Interviewer: The target is the uncharacterized protein AF_1993 from Archaeoglobus fulgidus: NYYYEANYDKELVAYDEGVFNDRVHFTSELLGPGTYRIIAGGTGIVEDIEIIDRSGNVVAKHEDTTNLLYGSSNSFVVRVNYAPPNPGEEYEATIEIYRYVEK

The starting design is a 93-residue minibinder: SKVRITIKIEADSPEEAKKLLEEIMKFALELARKLGITVRYRIKIEDGTIEIEIFVEAEDPEVAREFAKKIEQLAREIADQMGVKVEITIEVE

Modelled complex:
């Protein structure tokens, strides 16, 4: 991503990982305004990446990617929903969130 | 009122596409600040194209609509000046 690699540094603001066998979600702390890269991974299914506003409302749901480049002029929370690839099957889930900052 | 503005940038070089994206986002964020509204955006970069989706919600539908028109006008003006092709879609929800 030339835009964000050439003009901005990238700061890791959230990371988590775990092993699960049921549906789980990761919910970030409240993130400030800005542009973020959200990378959900592991061996399970990433069902969606949700954007939640300060009031707790889901304002966006992204089901088409596990590497989302997203931003807002206001604060928001990221929630990622995971599922096992097969019922009861053990899987890994990971989440990385980077904030882009000006050099 | 909710409005979605989708801008697909097809440029000859990544630098041209990046420059147009930067100008659009700088303007959008400043206009949103002046109007006191929240904007959210998603950026997709694939095979030399950049697509940006800008989402705006305002209590007054006219504010959201005028925001979208101003973004479209700016994007088309800069794209024309740079010789870059853009496709712009505005959806009202």
């Amino acid at each position: 991503n030339y835009y964000y690699e050439a003009n901005y540094d990238k700061e890791l603001v959230a990371y988590d990982e775990g092993v699960f066998n049921d549906r789980v979600h990761f919910t970030s702390e409240l993130l400030g305004p800005g542009t973020y890269r959200i990378i959900a991974g592991g061996t399970g299914i990433v069902e969606d990446i949700e954007i939640i506003d300060r009031s707790g409302n889901v304002v966006a749901k992204h089901e088409d990617t596990t590497n989302l480049l997203y931003g807002s002029s206001n604060s928001f929370v990221v929630r990622v929903n995971y599922a096992p690839p097969n019922p009861g099957e053990e899987y890994e889930a990971t989440i990385e969130i980077y904030r882009y900052v000006e050099k | 009122s909710k409005v979605r503005i989708t801008i697909k940038i097809e440029a000859d070089s990544p630098e041209e596409a990046k420059k147009l994206l930067e100008e659009i986002m700088k303007f959008a964020l400043e206009l949103a600040r002046k109007l006191g509204i929240t904007v959210r955006y998603r950026i997709k970069i694939e095979d030399g194209t950049i697509e940006i989706e800008i989402f705006v919600e305002a209590e007054d539908p006219e504010v959201a609509r005028e925001f979208a028109k101003k973004i479209e006008q700016l994007a088309r003006e800069i794209a024309d000046q740079m010789g870059v092709k853009v496709e712009i879609t505005i959806e009202v929800e």

Where do they meet?

Designer: Every structure and binding outcome here comes from computation, not measurement. The binder's second strand pairs backbone to backbone with the target's Leu69, Gly71 and Ser73, and binder Arg42 forms a salt bridge with target Asp64. The binder's first helix rests against the target's Tyr2 and Tyr3. Each variant is compared with the template, the best design so far.

Interviewer: What does L21F+M25L do?

Designer: Both mutations are in the binder's first helix, where Leu21 touches target Tyr3 and Met25 has no lasting contact. The variant is predicted to bind about as well, so the template stays. Phe21 lies against target Tyr4, which Leu25 only grazes. Trading one tyrosine contact for another may simply balance out.

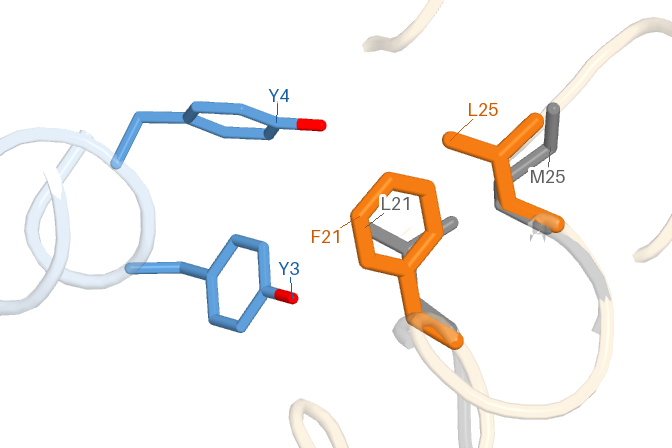
L21F+M25L is shown beside target Tyr3 and Tyr4, with old side chains gray, new ones orange and target residues blue. The close-ups each come from a single predicted structure, whose polar contacts are dashed; the text goes by what most predictions agree on, which may be fewer bonds.

Interviewer: And M25L+E53W?

Designer: Neither the binder's Met25 nor its Glu53, in the third strand, holds onto the target. This variant is predicted to bind slightly better and becomes the template. The new side chains make no steady contact either, but binder Leu29 now meets target Ser73. The helix may settle differently, though neither mutation can be credited alone.

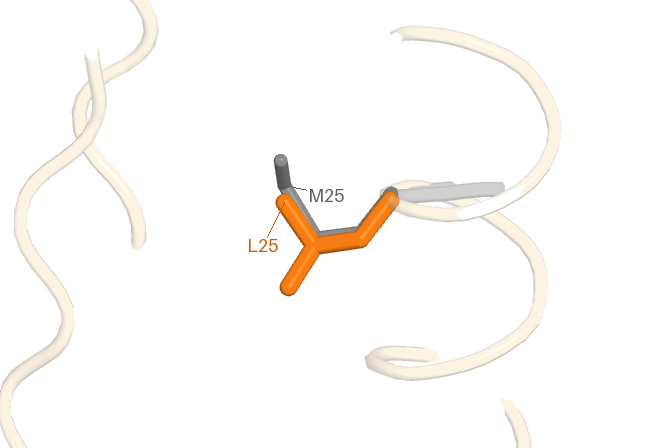
M25L is shown, with no target residue near enough to draw.

Interviewer: What about E22R+W53E?

Designer: Glu22, in the binder's first helix, hydrogen-bonds to target Asn7, while binder Trp53 is off the interface. Predicted binding is slightly worse, so both mutations are dropped. Arg22 only brushes the target's Asn7, Tyr8 and Glu102. Losing the hydrogen bond could be the cost, but the reversal at 53 may contribute.

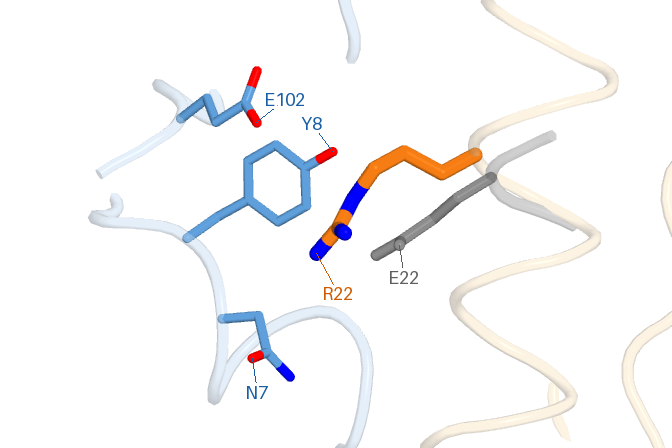
E22R appears with target Asn7, Tyr8 and Glu102.

Interviewer: How does D47N+T49K+W53E fare?

Designer: Binder Asp47 sits in a loop, with Thr49 and Trp53 in the following strand, and none engages the target. The variant is predicted to bind far worse and is discarded. The replacements have no stable target partners either, so contacts don't explain it. Since W53E also appears in the previous, much milder loss, I suspect the mutations at 47 and 49, perhaps through disturbing the turn beside the binding strand.

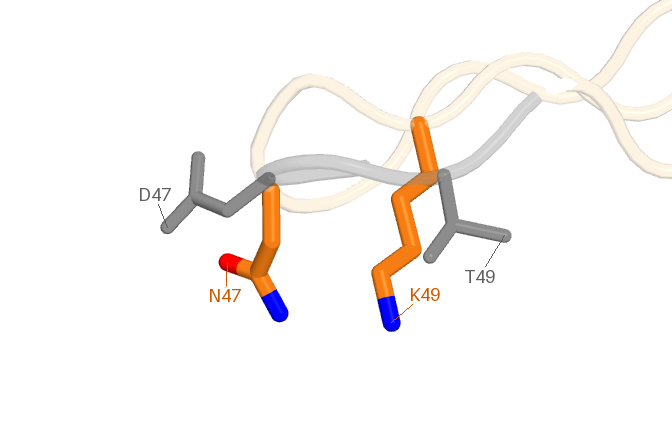
D47N+T49K is shown, with no target residue within drawing range.

Interviewer: What happens with E15L+W53E?

Designer: Glu15, early in the binder's first helix, has no persistent target contact, and neither does Trp53. The pair is predicted to bind slightly better, so the template now carries E15L+M25L, with Glu53 restored. Neither new residue grips the target, but binder Lys18 gains a contact with target Tyr4. Any benefit seems indirect, and the tryptophan appears dispensable.

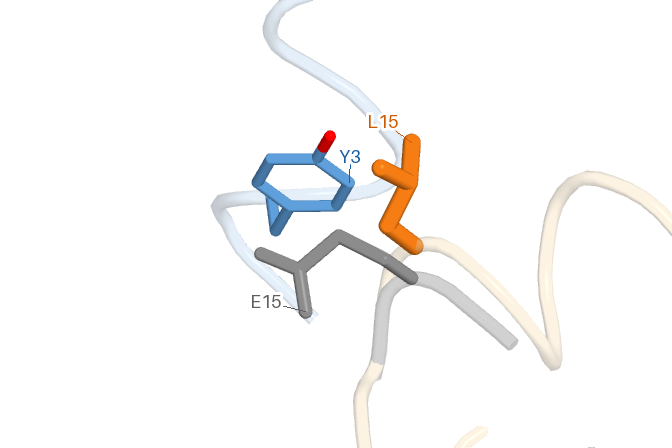
E15L is drawn with target Tyr3.

Interviewer: And L15E+L21M?

Designer: Binder Leu15 has no regular partner on the target, while Leu21 rests on target Tyr4 in this template. The result is predicted to bind slightly worse and isn't kept. Met21 still reaches Tyr4 and Glu15 stays free, but binder Lys18 loses its Tyr4 contact. That fits an indirect role for Leu15, although the methionine could share the blame.

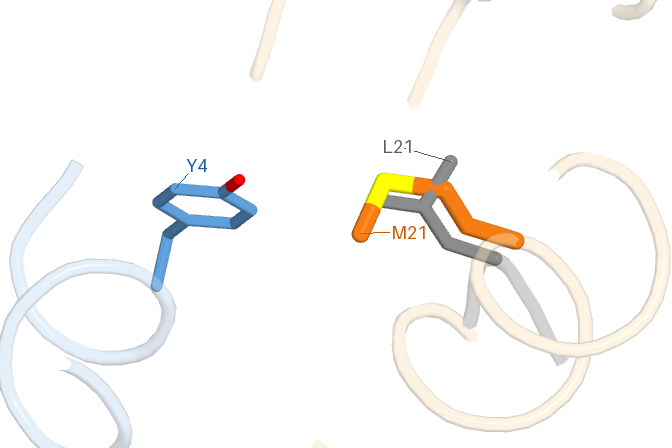
L21M appears beside target Tyr4.

Interviewer: What about L15E+E53R?

Designer: Neither Leu15 nor Glu53 of the binder steadily touches the target. Again the variant is predicted to bind slightly worse, and the template stands. The replacements make no steady contacts, while binder Lys18 and Glu22 reach target Tyr8, and binder Val39 adds a backbone hydrogen bond to target Ser72. Those gains don't account for a loss. Both variants restoring Glu15 slip, which suggests leucine is preferable there.

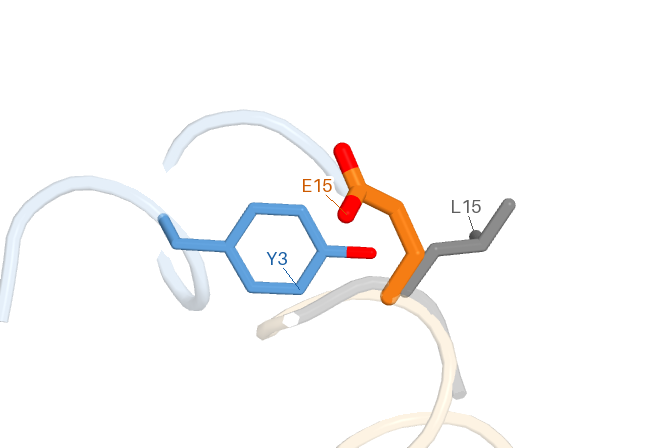
L15E is shown with target Tyr3.

Interviewer: What does K18F do?

Designer: Lys18, in the binder's first helix, lies against target Tyr4 and Asn7. Predicted binding is essentially unchanged, so the template keeps lysine. Phe18 spreads across the target's Tyr3, Tyr4, Asn7 and Tyr8. Binder Glu22 also meets Tyr8, and binder Val39 bonds to target Ser72, but the binder's Leu21 and Ile45 both let go of Tyr4. An aromatic ring suits a tyrosine cluster, yet here it may displace as much as it adds.

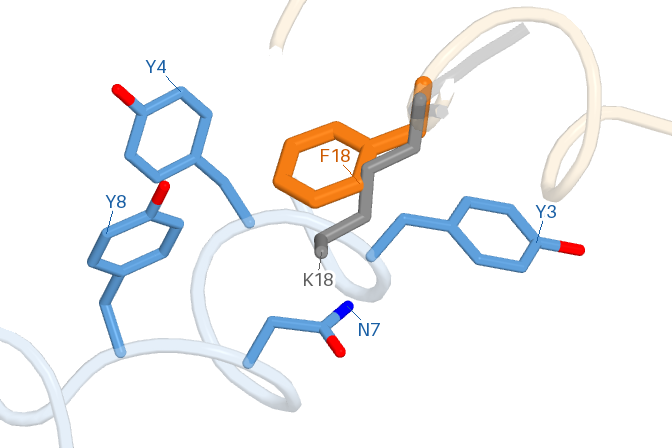
K18F appears with target Tyr3, Tyr4, Asn7 and Tyr8.

Interviewer: And K18F+K26R+I50F?

Designer: Binder Lys18 touches target Tyr4 and Asn7, as before. Lys26 in the same helix and Ile50 in the third strand have no lasting target contact. This combination is predicted to bind better, and all three mutations enter the template.

Phe18 covers target Tyr3, Tyr4 and Asn7, Phe50 also reaches Tyr3, and Arg26 has no steady partner. Binder Leu21 leaves target Tyr4, and binder Ile45 leaves target Asn1. The two phenylalanines may bury Tyr3 together. Because K18F alone is neutral, the gain seems to need I50F, K26R or both, with Phe50 the likelier contributor.

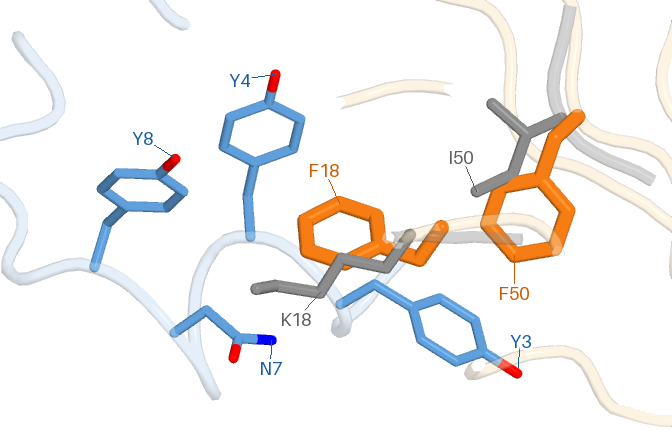
K18F+I50F is drawn with target Tyr3, Tyr4, Asn7 and Tyr8.

Interviewer: How about T38I?

Designer: Thr38, in the loop before the binder's second strand, leans on target Asn74 and hydrogen-bonds to it. The variant is predicted to bind no better or worse, so threonine stays. Ile38 keeps the packing but lacks the hydroxyl for that bond. Elsewhere, salt bridges link binder Arg26 to target Glu102 and binder Lys44 to target Asp64. Either they compensate, or the hydrogen bond matters little.

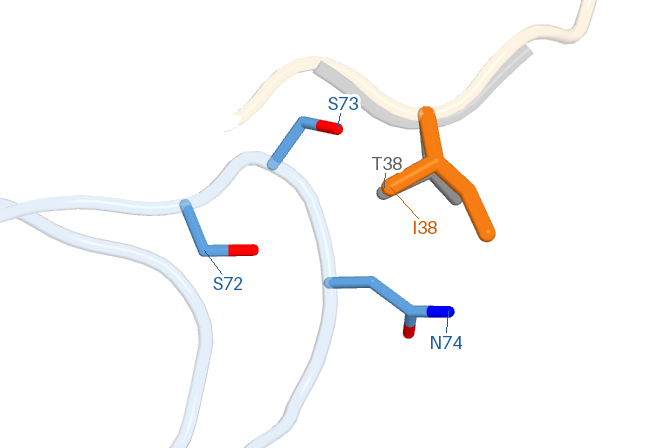
T38I is shown with target Ser72, Ser73 and Asn74.

Interviewer: What comes of T38F+V39I?

Designer: Binder Thr38 has that contact with target Asn74, and its loop neighbor Val39 bonds through its backbone to target Ser73. Predicted binding holds level, leaving the template as it is. Phe38 rests on Asn74 without the hydrogen bond, Ile39 preserves the backbone bonds, and the binder's Arg40 and Arg42 gain contacts with target Tyr70. Position 39 probably tolerates the swap because it works through its main chain.

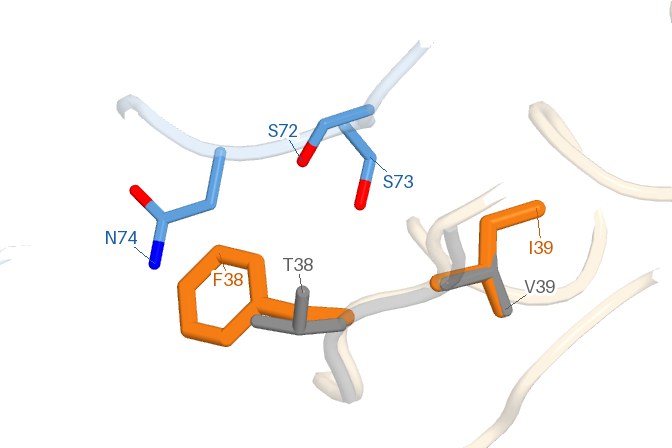
T38F+V39I appears with target Ser72, Ser73 and Asn74.

Interviewer: And Y41K+I45N?

Designer: Both lie in the binder's second strand. Tyr41 hydrogen-bonds to target Thr35 and the Gly34 backbone, lies over Thr35, Gly71 and Ser72, and pairs its backbone with Gly71. Ile45 sits against target Tyr3 and Tyr4.

This variant is predicted to bind far worse and is set aside. Its placement on the target is too uncertain to describe new contacts. Lysine presumably cannot replace a flat ring lying over glycine, and polar asparagine is likely a poor substitute for isoleucine against the tyrosines. Either mutation, or both, could be responsible.

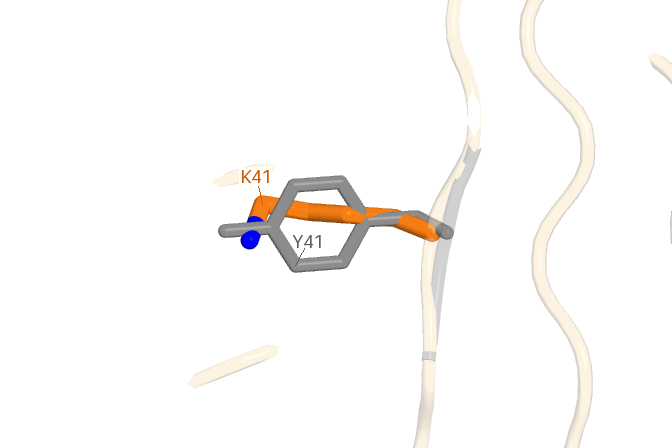
Y41K is shown with the old binder laid onto the new pose and no target residue close enough to draw.

Interviewer: What does T38F do by itself?

Designer: It replaces binder Thr38, which touches and hydrogen-bonds to target Asn74. The design is predicted to bind much as before, and the template is unchanged. Phe38 retains only the packing. Binder Arg40 adds hydrogen bonds to target Tyr70 and the Val59 backbone, while binder Arg42 trades its hydrogen bond to target His62 for packing. There seems to be room for a ring at 38, but no reward.

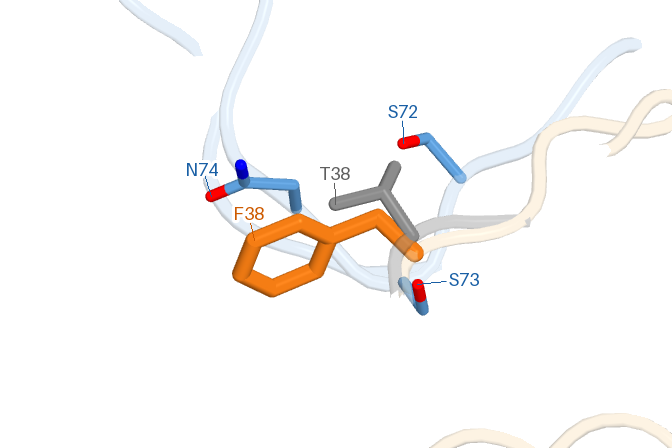
T38F is drawn with target Ser72, Ser73 and Asn74.

Interviewer: And T38I+V39I?

Designer: The binder's Thr38 and Val39 engage target Asn74 and Ser73, respectively. Predicted binding is about the same, so neither mutation is adopted. Ile38 touches Asn74 without a hydrogen bond, and the Ile39 backbone bonds to target Ser72 as well as Ser73. Binder Ile45 picks up target Asn1, and binder Arg42 again swaps its bond to target His62 for packing. The loop's backbone appears to matter more than these side-chain differences.

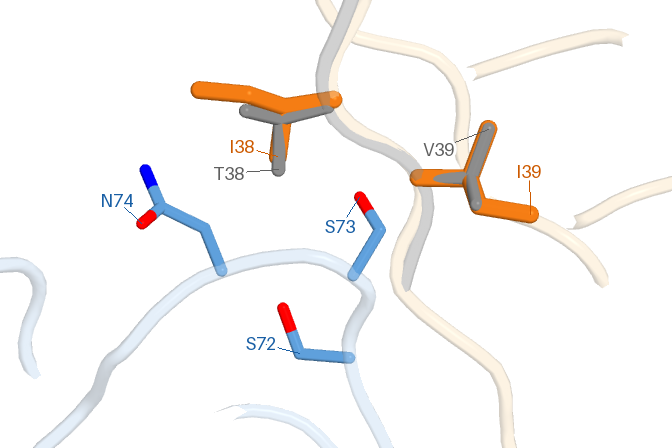
T38I+V39I appears with target Ser72, Ser73 and Asn74.

Interviewer: Which design comes out best overall?

Designer: The one carrying E15L+K18F+M25L+K26R+I50F. It is predicted to bind far better than the start, with a confidently modelled interface: SKVRITIKIEADSPLEAFKLLEEILRFALELARKLGITVRYRIKIEDGTFEIEIFVEAEDPEVAREFAKKIEQLAREIADQMGVKVEITIEVE

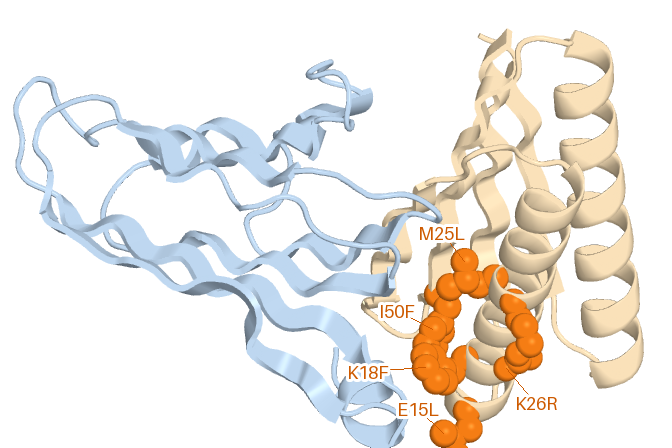
The whole final complex shows the target in pale blue, the binder in pale orange and side chains that differ from the start as orange spheres.

Interviewer: So what does this target want from a binder?

Designer: The predictions favor a strand whose backbone, at binder positions 39, 41 and 43, pairs with target Ser73, Gly71 and Leu69. Along it, binder Tyr41 supplies a ring and hydroxyl near target Thr35, binder Arg40 lies on target Val59 and Tyr70, and binder Arg42 offers positive charge to target Asp64, though neither arginine is varied.

They also favor hydrophobic cover for target Tyr3 and Tyr4, from the binder's Ile43 and Ile45 and the aromatic pair Phe18 and Phe50, which arrives together with Arg26. Leucine at binder position 15 seems mildly helpful. Position 38 accepts threonine, isoleucine or phenylalanine, and 39 accepts valine or isoleucine.

The predictions argue against putting lysine at 41 together with asparagine at 45. They also warn against mutating binder Asp47 and Thr49 together, even though neither makes steady contact with the target.